How a small protein can hold the His15 face of HPr

The target is the phosphocarrier protein HPr from Carboxydocella, a small protein that relays phosphate through a histidine during bacterial sugar uptake. The site considered here includes that histidine, His15, and its chemistry is mixed. Ala16, Ala20, Leu21, Ile23, Leu47, Met48 and Leu51 offer small or greasy surfaces, while Arg17, Gln24, Ser27, Asp43 and Arg45 are polar or charged and lie among them. A binder must cover the greasy patches without leaving the polar groups poorly matched. Every structure and every change in binding described below comes from a computer model; none has been observed in an experiment.

Target sequence: MVQQTAAVKNPTGLHARPAALLIQAASRFKADIRLAKGEKEVDARSLMGILTLTARPGDILTVKASGEDAAQAVATITTLVQSPLDEM

The binder is a designed miniprotein of 92 residues, in which helices support a β-sheet. Substitutions are made in it, and each mutant is compared with the parent sequence, meaning the best design so far.

Starting binder sequence: SFIDAEASAEEIYEELAEIDEELAEEFYELFMNGKGYKLSRNYTDPDGDIILEKEMKKGTLILTVAPDDRLKVTVRDKKGKEYTWEVVAEDQ

Predicted structure:
Amino acid sequence: MVQQTAAVKNPTGLHARPAALLIQAASRFKADIRLAKGEKEVDARSLMGILTLTARPGDILTVKASGEDAAQAVATITTLVQSPLDEM
Amino acid sequence: SFIDAEASAEEIYEELAEIDEELAEEFYELFMNGKGYKLSRNYTDPDGDIILEKEMKKGTLILTVAPDDRLKVTVRDKKGKEYTWEVVAEDQ
Repeated sequence: MVQQTAAVKNPTGLHARPAALLIQAASRFKADIRLAKGEKEVDARSLMGILTLTARPGDILTVKASGEDAAQAVATITTLVQSPLDEM
Repeated sequence: SFIDAEASAEEIYEELAEIDEELAEEFYELFMNGKGYKLSRNYTDPDGDIILEKEMKKGTLILTVAPDDRLKVTVRDKKGKEYTWEVVAEDQ
């Protein structure tokens, strides 16, 4: 398992549109990808899962992945979490 | 604005179960968990909506996310009939 922390940079948090962008990015990998905030951990390919994290600007998420391309998946998703997704 | 995923999923499940309980169960597991399912298709349409499709045994789950953050859930059964819900964002 590979993991890395990321601070949410998006000014409005991870609402539906940013979450959909994260899902599109995650779908390009074969790894099982998880997003965690505190004790809550969700599948990175689940829109409702991501929304239930209630991730706000500055929240620290842990991006976890396991499988064939886990390292690249973690790097990509971590970078996106730290991006201004509303502008993309 | 954030969406109460459990409340929305339960409302959709209850309506789907009146039509086909197995379809409702597939919807709920996929919508809330997503584990083990790849998107069958994802794209952005000409209006800017992000479309996320996942196949199920008894149909297709289609999530549509508009540029202004509106979320629409569509379930298409094997006969091609579509059932659509607009999911309302819950502000605290």

The first mutant carries Leu52Ile and Leu63Tyr, both on strands of the binder. In the parent sequence, Leu52 lies against the target's Ala20 and Ile23, and Leu63 covers the target's Leu47. The pair is predicted to improve binding, so both substitutions are carried forward. Ile52 and Tyr63 keep the same neighbors, and the binder's Thr44 gains a hydrogen bond to the target's Gln24. A plausible reason is that tyrosine's ring offers Leu47 a broader surface than leucine does, though the two changes are not separated.

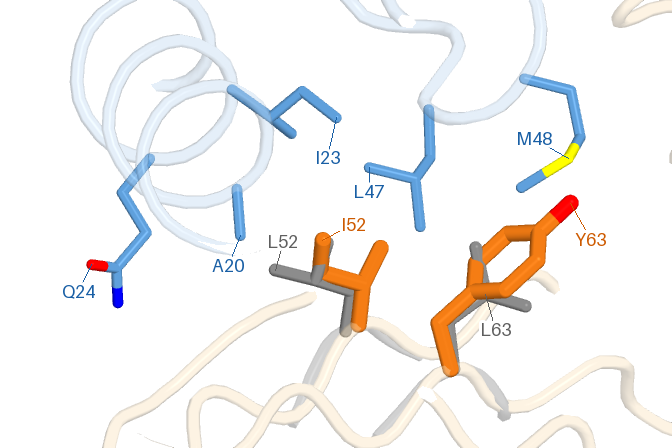
Close-up of Leu52Ile and Leu63Tyr, with the old side chains in gray, the new ones in orange and the target's Ala20, Ile23, Gln24, Leu47 and Met48 in blue. Here and below, any dashes link polar atoms that lie close in one sampled model; the text goes by what most predictions agree on, which may be fewer bonds.

The next mutant combines Ile50Leu and Lys54Tyr on the neighboring strand. Ile50 sits at the center of the interface, touching the target's Arg17, Ala20, Leu21 and Gln24, while the side chain of Lys54 hydrogen-bonds to the backbone of Arg45. Predicted affinity falls, and the parent sequence stands. Leu50 no longer meets Gln24, yet Tyr54 keeps the bond to Arg45's backbone and adds one to Leu47's. These contacts don't clearly explain the loss.

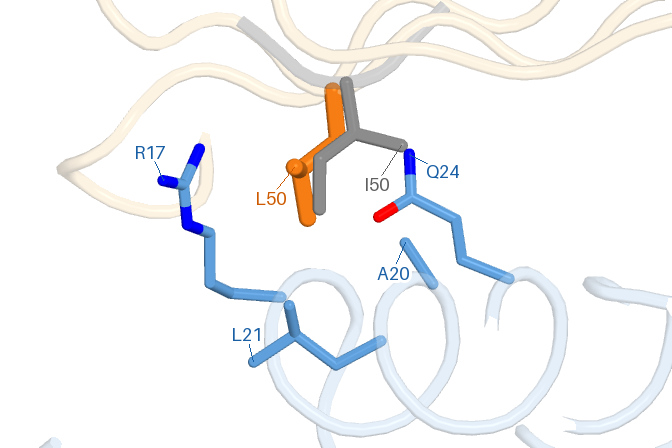
Close-up of Ile50Leu beside the target's Arg17, Ala20, Leu21 and Gln24.

Position 50 changes again in a mutant with Thr44Ser and Ile50Trp. Thr44 holds its hydrogen bond to the target's Gln24, and Ile50 has the four neighbors just described. The calculation strongly disfavors this pair, and neither change is kept. Ser44 has no lasting contact with the target, Trp50 loses Gln24, and the whole binder shifts in its modelled position. Tryptophan is much larger than isoleucine, so it may simply be too bulky here.

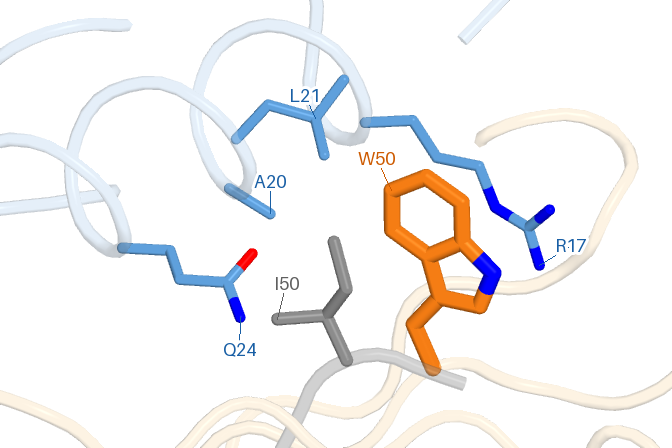
Close-up of Ile50Trp beside the target's Arg17, Ala20, Leu21 and Gln24.

Asn42Tyr and Asp69Tyr come next. Asn42 rests against the target's Gln24 and hydrogen-bonds to Ser27. Asp69 lies by His15 and Ala16, and its side chain hydrogen-bonds to His15 and to the backbones of Ala16 and Arg17. Binding is predicted to be badly impaired, so the parent sequence is unchanged. Tyr42 finds a new hydrogen bond to Ala20's backbone, but Tyr69 only leans on His15. Losing the acidic group and its hydrogen bonds probably matters, although Asn42Tyr may share the blame.

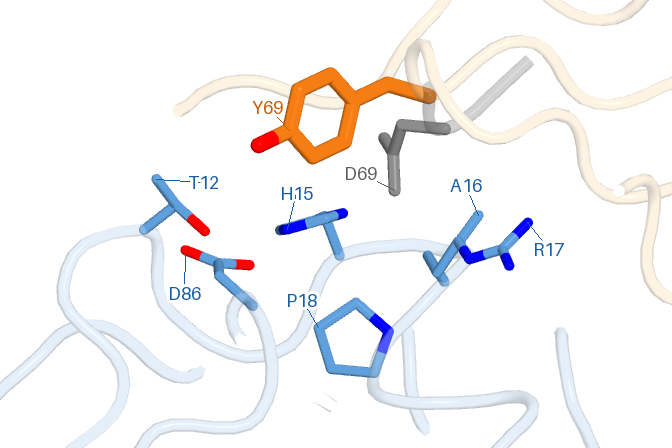
Close-up of Asp69Tyr, with the target's Thr12, His15, Ala16, Arg17, Pro18 and Asp86 drawn.

In another mutant, Phe31Lys falls on a helix and Asp49Gln on a strand. Phe31 covers the target's Met48, and Asp49 makes only a glancing contact with Arg17. This pair is disfavored by the calculation and is dropped. Lys31 still reaches Met48 and gains a backbone hydrogen bond to Ser46, while Gln49 stays at the edge of Arg17. A charged chain is likely a poorer partner for greasy Met48 than an aromatic ring, but the effect of Asp49Gln is not isolated.

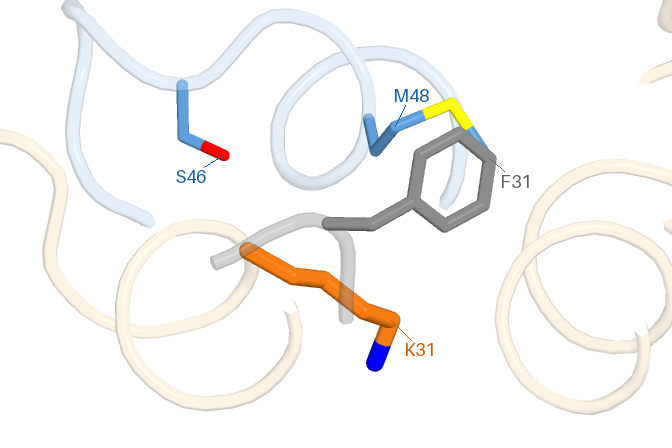
Close-up of Phe31Lys beside the target's Ser46 and Met48.

Ile50Lys and Ile52Met alter two strand residues that point at the same target helix. Ile50 meets Arg17, Ala20, Leu21 and Gln24; Ile52 meets Ala20 and Ile23. Predicted affinity falls sharply, and both isoleucines remain in the parent sequence. Met52 keeps its neighbors, but Lys50 places a positive charge near the positive Arg17, and the modelled position of the binder shifts. Repulsion between like charges is the likeliest reason.

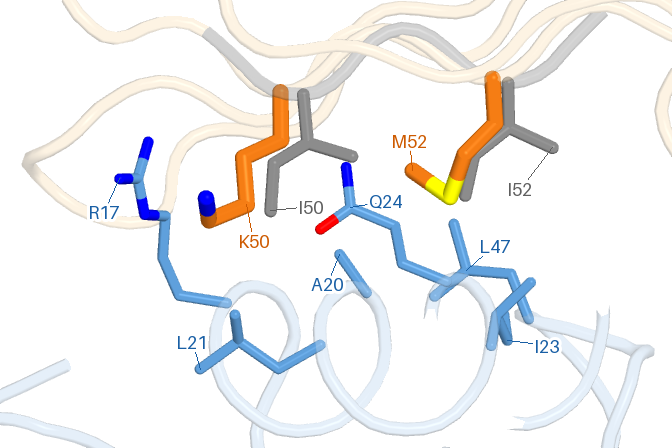
Close-up of Ile50Lys and Ile52Met, with the target's Arg17, Ala20, Leu21, Ile23, Gln24 and Leu47 drawn.

The following mutant has Asp49Phe and Tyr63Leu. Asp49 brushes the target's Arg17, and Tyr63 covers Leu47. The model predicts a large loss of binding, so the parent sequence holds. Leu63 still covers Leu47, but Phe49 has no steady contact, and the backbone hydrogen bond from the binder's Val65 to Arg17 disappears. One possible reason is the loss of a negative charge near Arg17, though Tyr63Leu may contribute too.

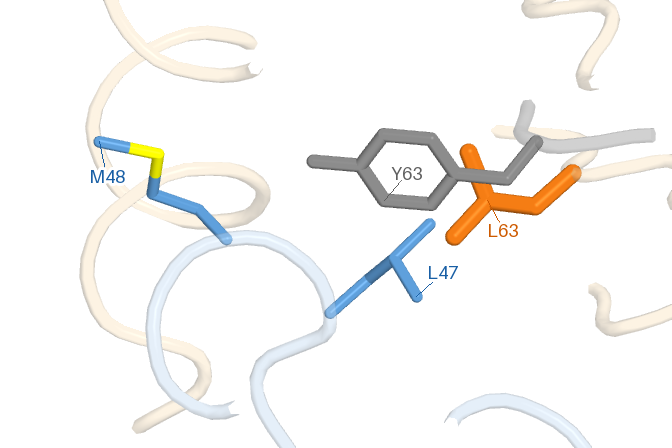
Close-up of Tyr63Leu beside the target's Leu47 and Met48.

Ile50Phe and Asp69Asn return to two positions already seen. Ile50 touches Arg17, Ala20, Leu21 and Gln24, and Asp69 bonds to His15 and to the backbones of Ala16 and Arg17. Predicted binding is about the same, and the parent sequence is kept. Phe50 loses only Gln24 among its neighbors. Asn69 gives up His15 but keeps both backbone hydrogen bonds, perhaps because its side chain, though uncharged, is still polar.

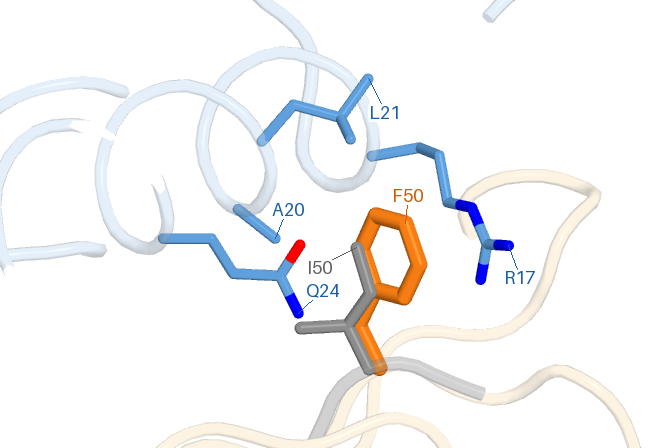
Close-up of Ile50Phe beside the target's Arg17, Ala20, Leu21 and Gln24.

Phe2Tyr and Thr84Val lie farther from the center. Phe2, in a loop near the start of the binder, rests on the target's Thr54; Thr84 has no steady contact with the target. The calculation sees essentially no change, and neither substitution is adopted. Tyr2 loses its hold on Thr54, and Val84 remains out of contact. The Phe2 contact may therefore add little to the predicted binding.

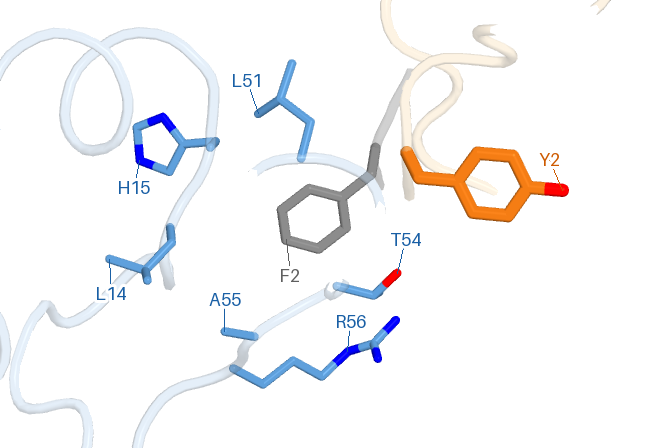
Close-up of Phe2Tyr, with the target's Leu14, His15, Leu51, Thr54, Ala55 and Arg56 drawn.

Tyr37Arg, in a loop, is paired with Leu71Ile, on a strand. Tyr37 lightly meets the target's Arg45, and Leu71 covers Leu47. Binding is predicted to be impaired, and the parent sequence stays as it is. Ile71 actually gains neighbors, touching Ala16, Leu47 and Met48, whereas Arg37 has no steady contact. Bringing a positive charge close to Arg45 is a possible cause, since the contacts at position 71 don't account for the loss.

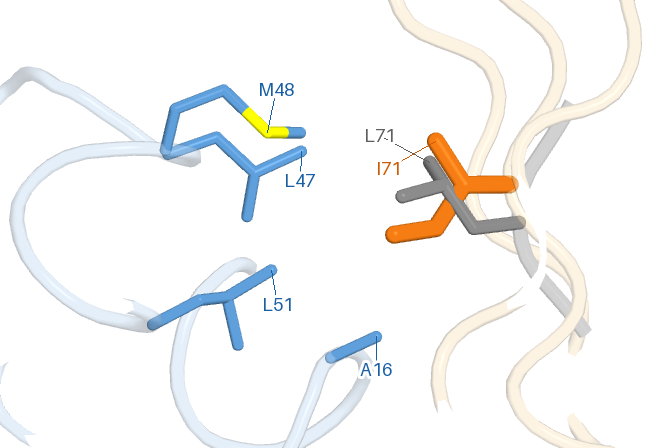
Close-up of Leu71Ile beside the target's Ala16, Leu47, Met48 and Leu51.

Phe31Ile and Tyr63Arg each replace an aromatic ring. Phe31 lies on the target's Met48, and Tyr63 on Leu47. Predicted affinity falls, so both rings remain. Ile31 and Arg63 still reach the same target residues, and Ile31 adds a backbone hydrogen bond to Ser46. The decline may reflect the loss of broad aromatic surface, but which position matters more is unknown.

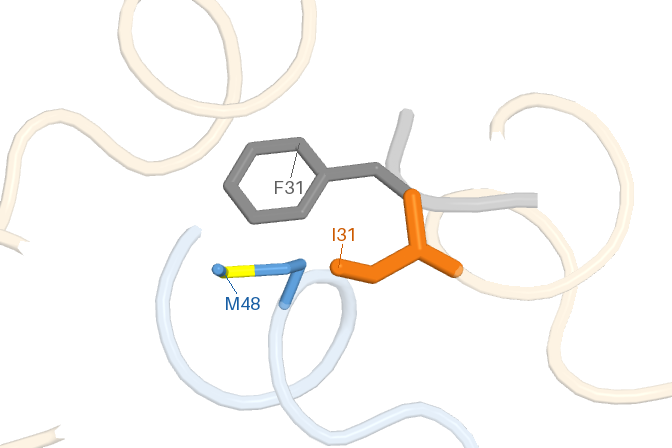
Close-up of Phe31Ile beside the target's Met48.

The next pair is Ala5Pro, on the first helix, and Asn42Ala, on a strand. Ala5 only grazes the target's Met48 and Thr52, while Asn42 lies on Gln24 and hydrogen-bonds to Ser27. The calculation favors this mutant, and both substitutions join the parent sequence. Pro5 now rests firmly on Met48. Ala42 gives up the bond to Ser27 but touches Ile23 as well as Gln24, and the binder's Tyr37 gains a hydrogen bond to Asp43. A small apolar side chain plausibly suits Ile23 better than a polar one, though Ala5Pro may also help.

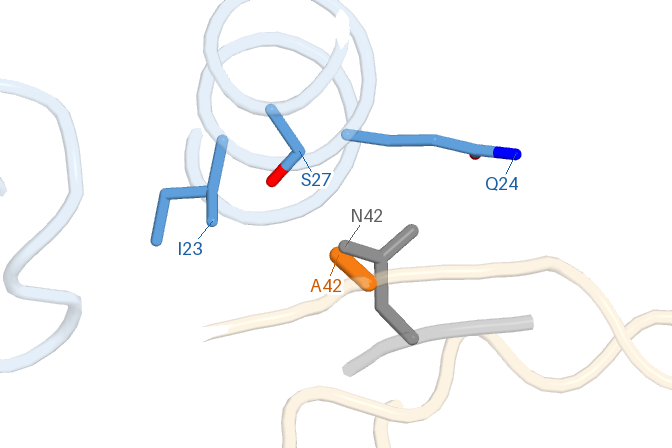
Close-up of Asn42Ala beside the target's Ile23, Gln24 and Ser27.

Ile52Leu and Tyr63Leu restore the starting residues at both positions in this newer parent sequence. Ile52 touches the target's Ala20 and Ile23, and Tyr63 covers Leu47. Binding is predicted to be impaired, and the substitutions are not kept. Leu52 now meets Ile23 but not Ala20, while Leu63 stays on Leu47 with a smaller surface than tyrosine's. That difference in size may contribute, and the result agrees with the gain predicted when the pair was first exchanged.

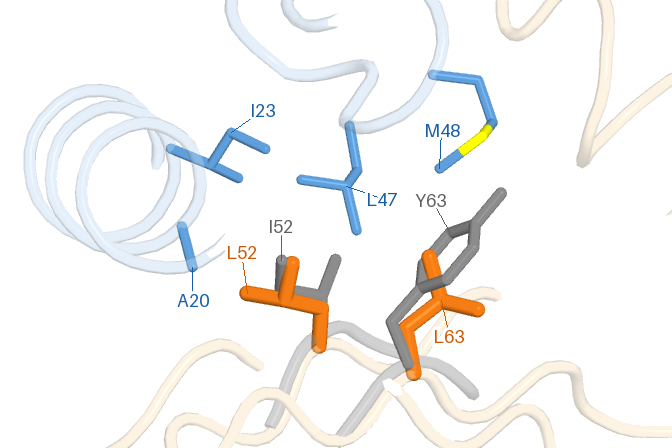
Close-up of Ile52Leu and Tyr63Leu, with the target's Ala20, Ile23, Leu47 and Met48 drawn.

Ser40Pro and Asp49Asn sit on two strands. Ser40 makes slight contact with the target's Arg45, as Asp49 does with Arg17. The model disfavors the pair, leaving the parent sequence unchanged. Pro40 settles more fully against Arg45, yet Tyr37 loses its hydrogen bond to Asp43. Asn49 still grazes Arg17 but lacks aspartate's negative charge, which is one possible reason for the decline.

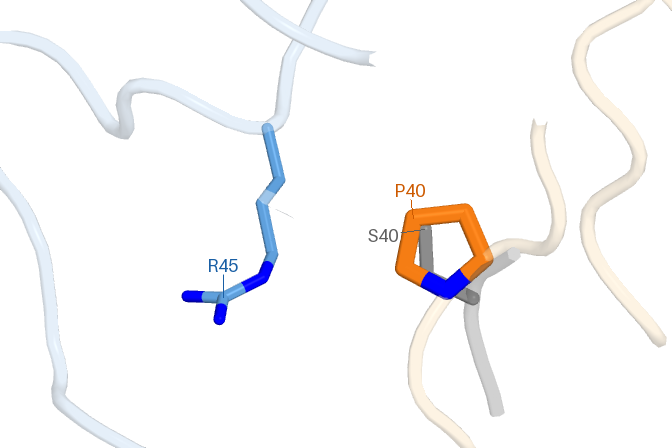
Close-up of Ser40Pro beside the target's Arg45.

Leu39Ile and Lys72Arg are conservative substitutions at strand positions with no steady contact to the target. Predicted affinity falls nonetheless, and neither is retained. The new residues make no steady contact either. The bond from Tyr37 to the target's Asp43 is lost, but the contacts at the altered positions don't explain the result.

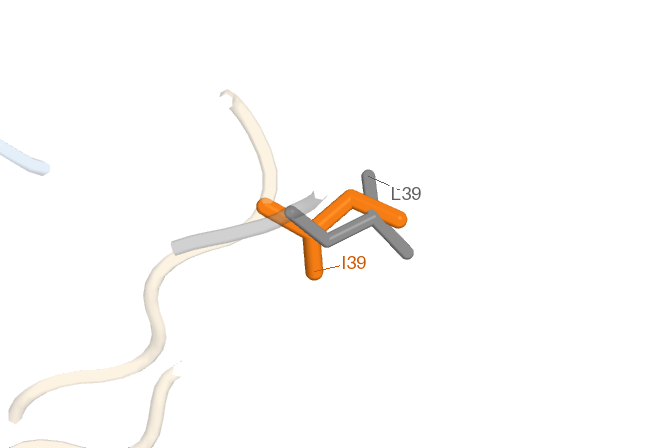
Close-up of Leu39Ile, with no target residue close enough to be drawn.

Asp69Tyr reappears, this time with Leu71Ala. Asp69 has its hydrogen bonds to His15 and to the backbones of Ala16 and Arg17, and Leu71 covers Leu47. The pair is predicted to impair binding, so the parent sequence remains. Tyr69 keeps only its contact with His15, and Ala71 no longer reaches the target steadily. Lost hydrogen bonds and lost greasy surface could both contribute.

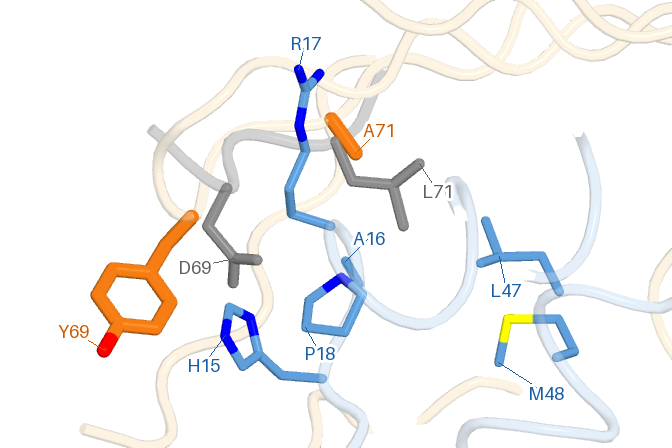
Close-up of Asp69Tyr and Leu71Ala, with the target's His15, Ala16, Arg17, Pro18, Leu47 and Met48 drawn.

Ile50Val and Tyr63Arg are tested together. In the current parent sequence Ile50 meets Arg17, Ala20 and Leu21, and Tyr63 covers Leu47. The calculation predicts a large loss, and both substitutions are rejected. Val50 reaches only Ala20, and Arg63 merely skims Leu47. Valine is smaller than isoleucine, which may leave the center thinly covered, though Tyr63Arg weakens a second contact.

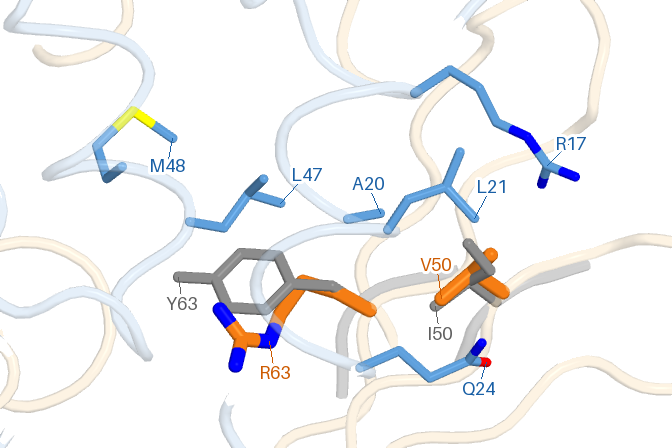
Close-up of Ile50Val and Tyr63Arg, with the target's Arg17, Ala20, Leu21, Gln24, Leu47 and Met48 drawn.

Pro5Ile is joined by Ile52Phe. Pro5 rests on the target's Met48, and Ile52 on Ala20 and Ile23. Predicted affinity falls, and the parent sequence is retained. Ile5 moves to Leu51 and Thr52, while Phe52 adds Leu47 to its neighbors. Ala42, however, loses both Ile23 and Gln24. The larger Phe52 may disturb this neighboring contact, but Pro5Ile could also be responsible.

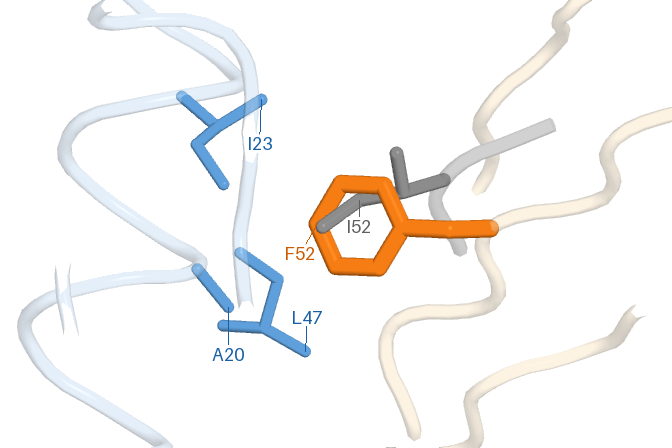
Close-up of Ile52Phe beside the target's Ala20, Ile23 and Leu47.

The best design overall therefore carries Ala5Pro, Asn42Ala, Leu52Ile and Leu63Tyr, and its predicted binding is far better than that of the starting sequence.

Final binder sequence: SFIDPEASAEEIYEELAEIDEELAEEFYELFMNGKGYKLSRAYTDPDGDIIIEKEMKKGTLIYTVAPDDRLKVTVRDKKGKEYTWEVVAEDQ

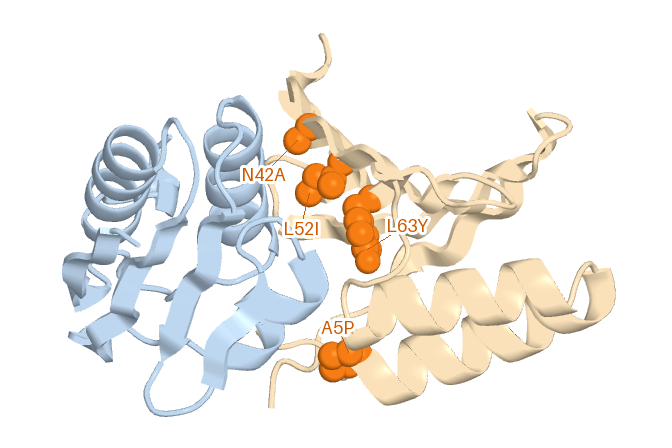
The whole final complex, with the target in pale blue, the binder in pale orange and the side chains that differ from the start as orange spheres.

What does this target want from a binder? Every mutant changes two residues, so these lessons are what the predictions favor, not separate proofs for each position. At the center, position 50 favors a mid-sized apolar side chain over Arg17, Ala20 and Leu21. Isoleucine serves well and phenylalanine seems tolerated, while leucine, valine, tryptophan and lysine all appear in weaker mutants. Beside it, Ile52 covers Ala20 and Ile23, and a small apolar residue at 42 fits near Ile23 and Gln24.

Around Leu47 and Met48, the predictions favor aromatic rings at 63 and 31, with leucine at 71 and proline at 5 adding greasy cover. At the polar edge, position 69 needs a side chain that can hydrogen-bond to the backbones of Ala16 and Arg17: aspartate does this, asparagine appears adequate, and tyrosine fares poorly both times. An acid at 49, near Arg17, also seems worth keeping. What to avoid is added positive charge near Arg17, excess bulk or too little side chain at position 50, and the loss of the hydrogen bonds around His15.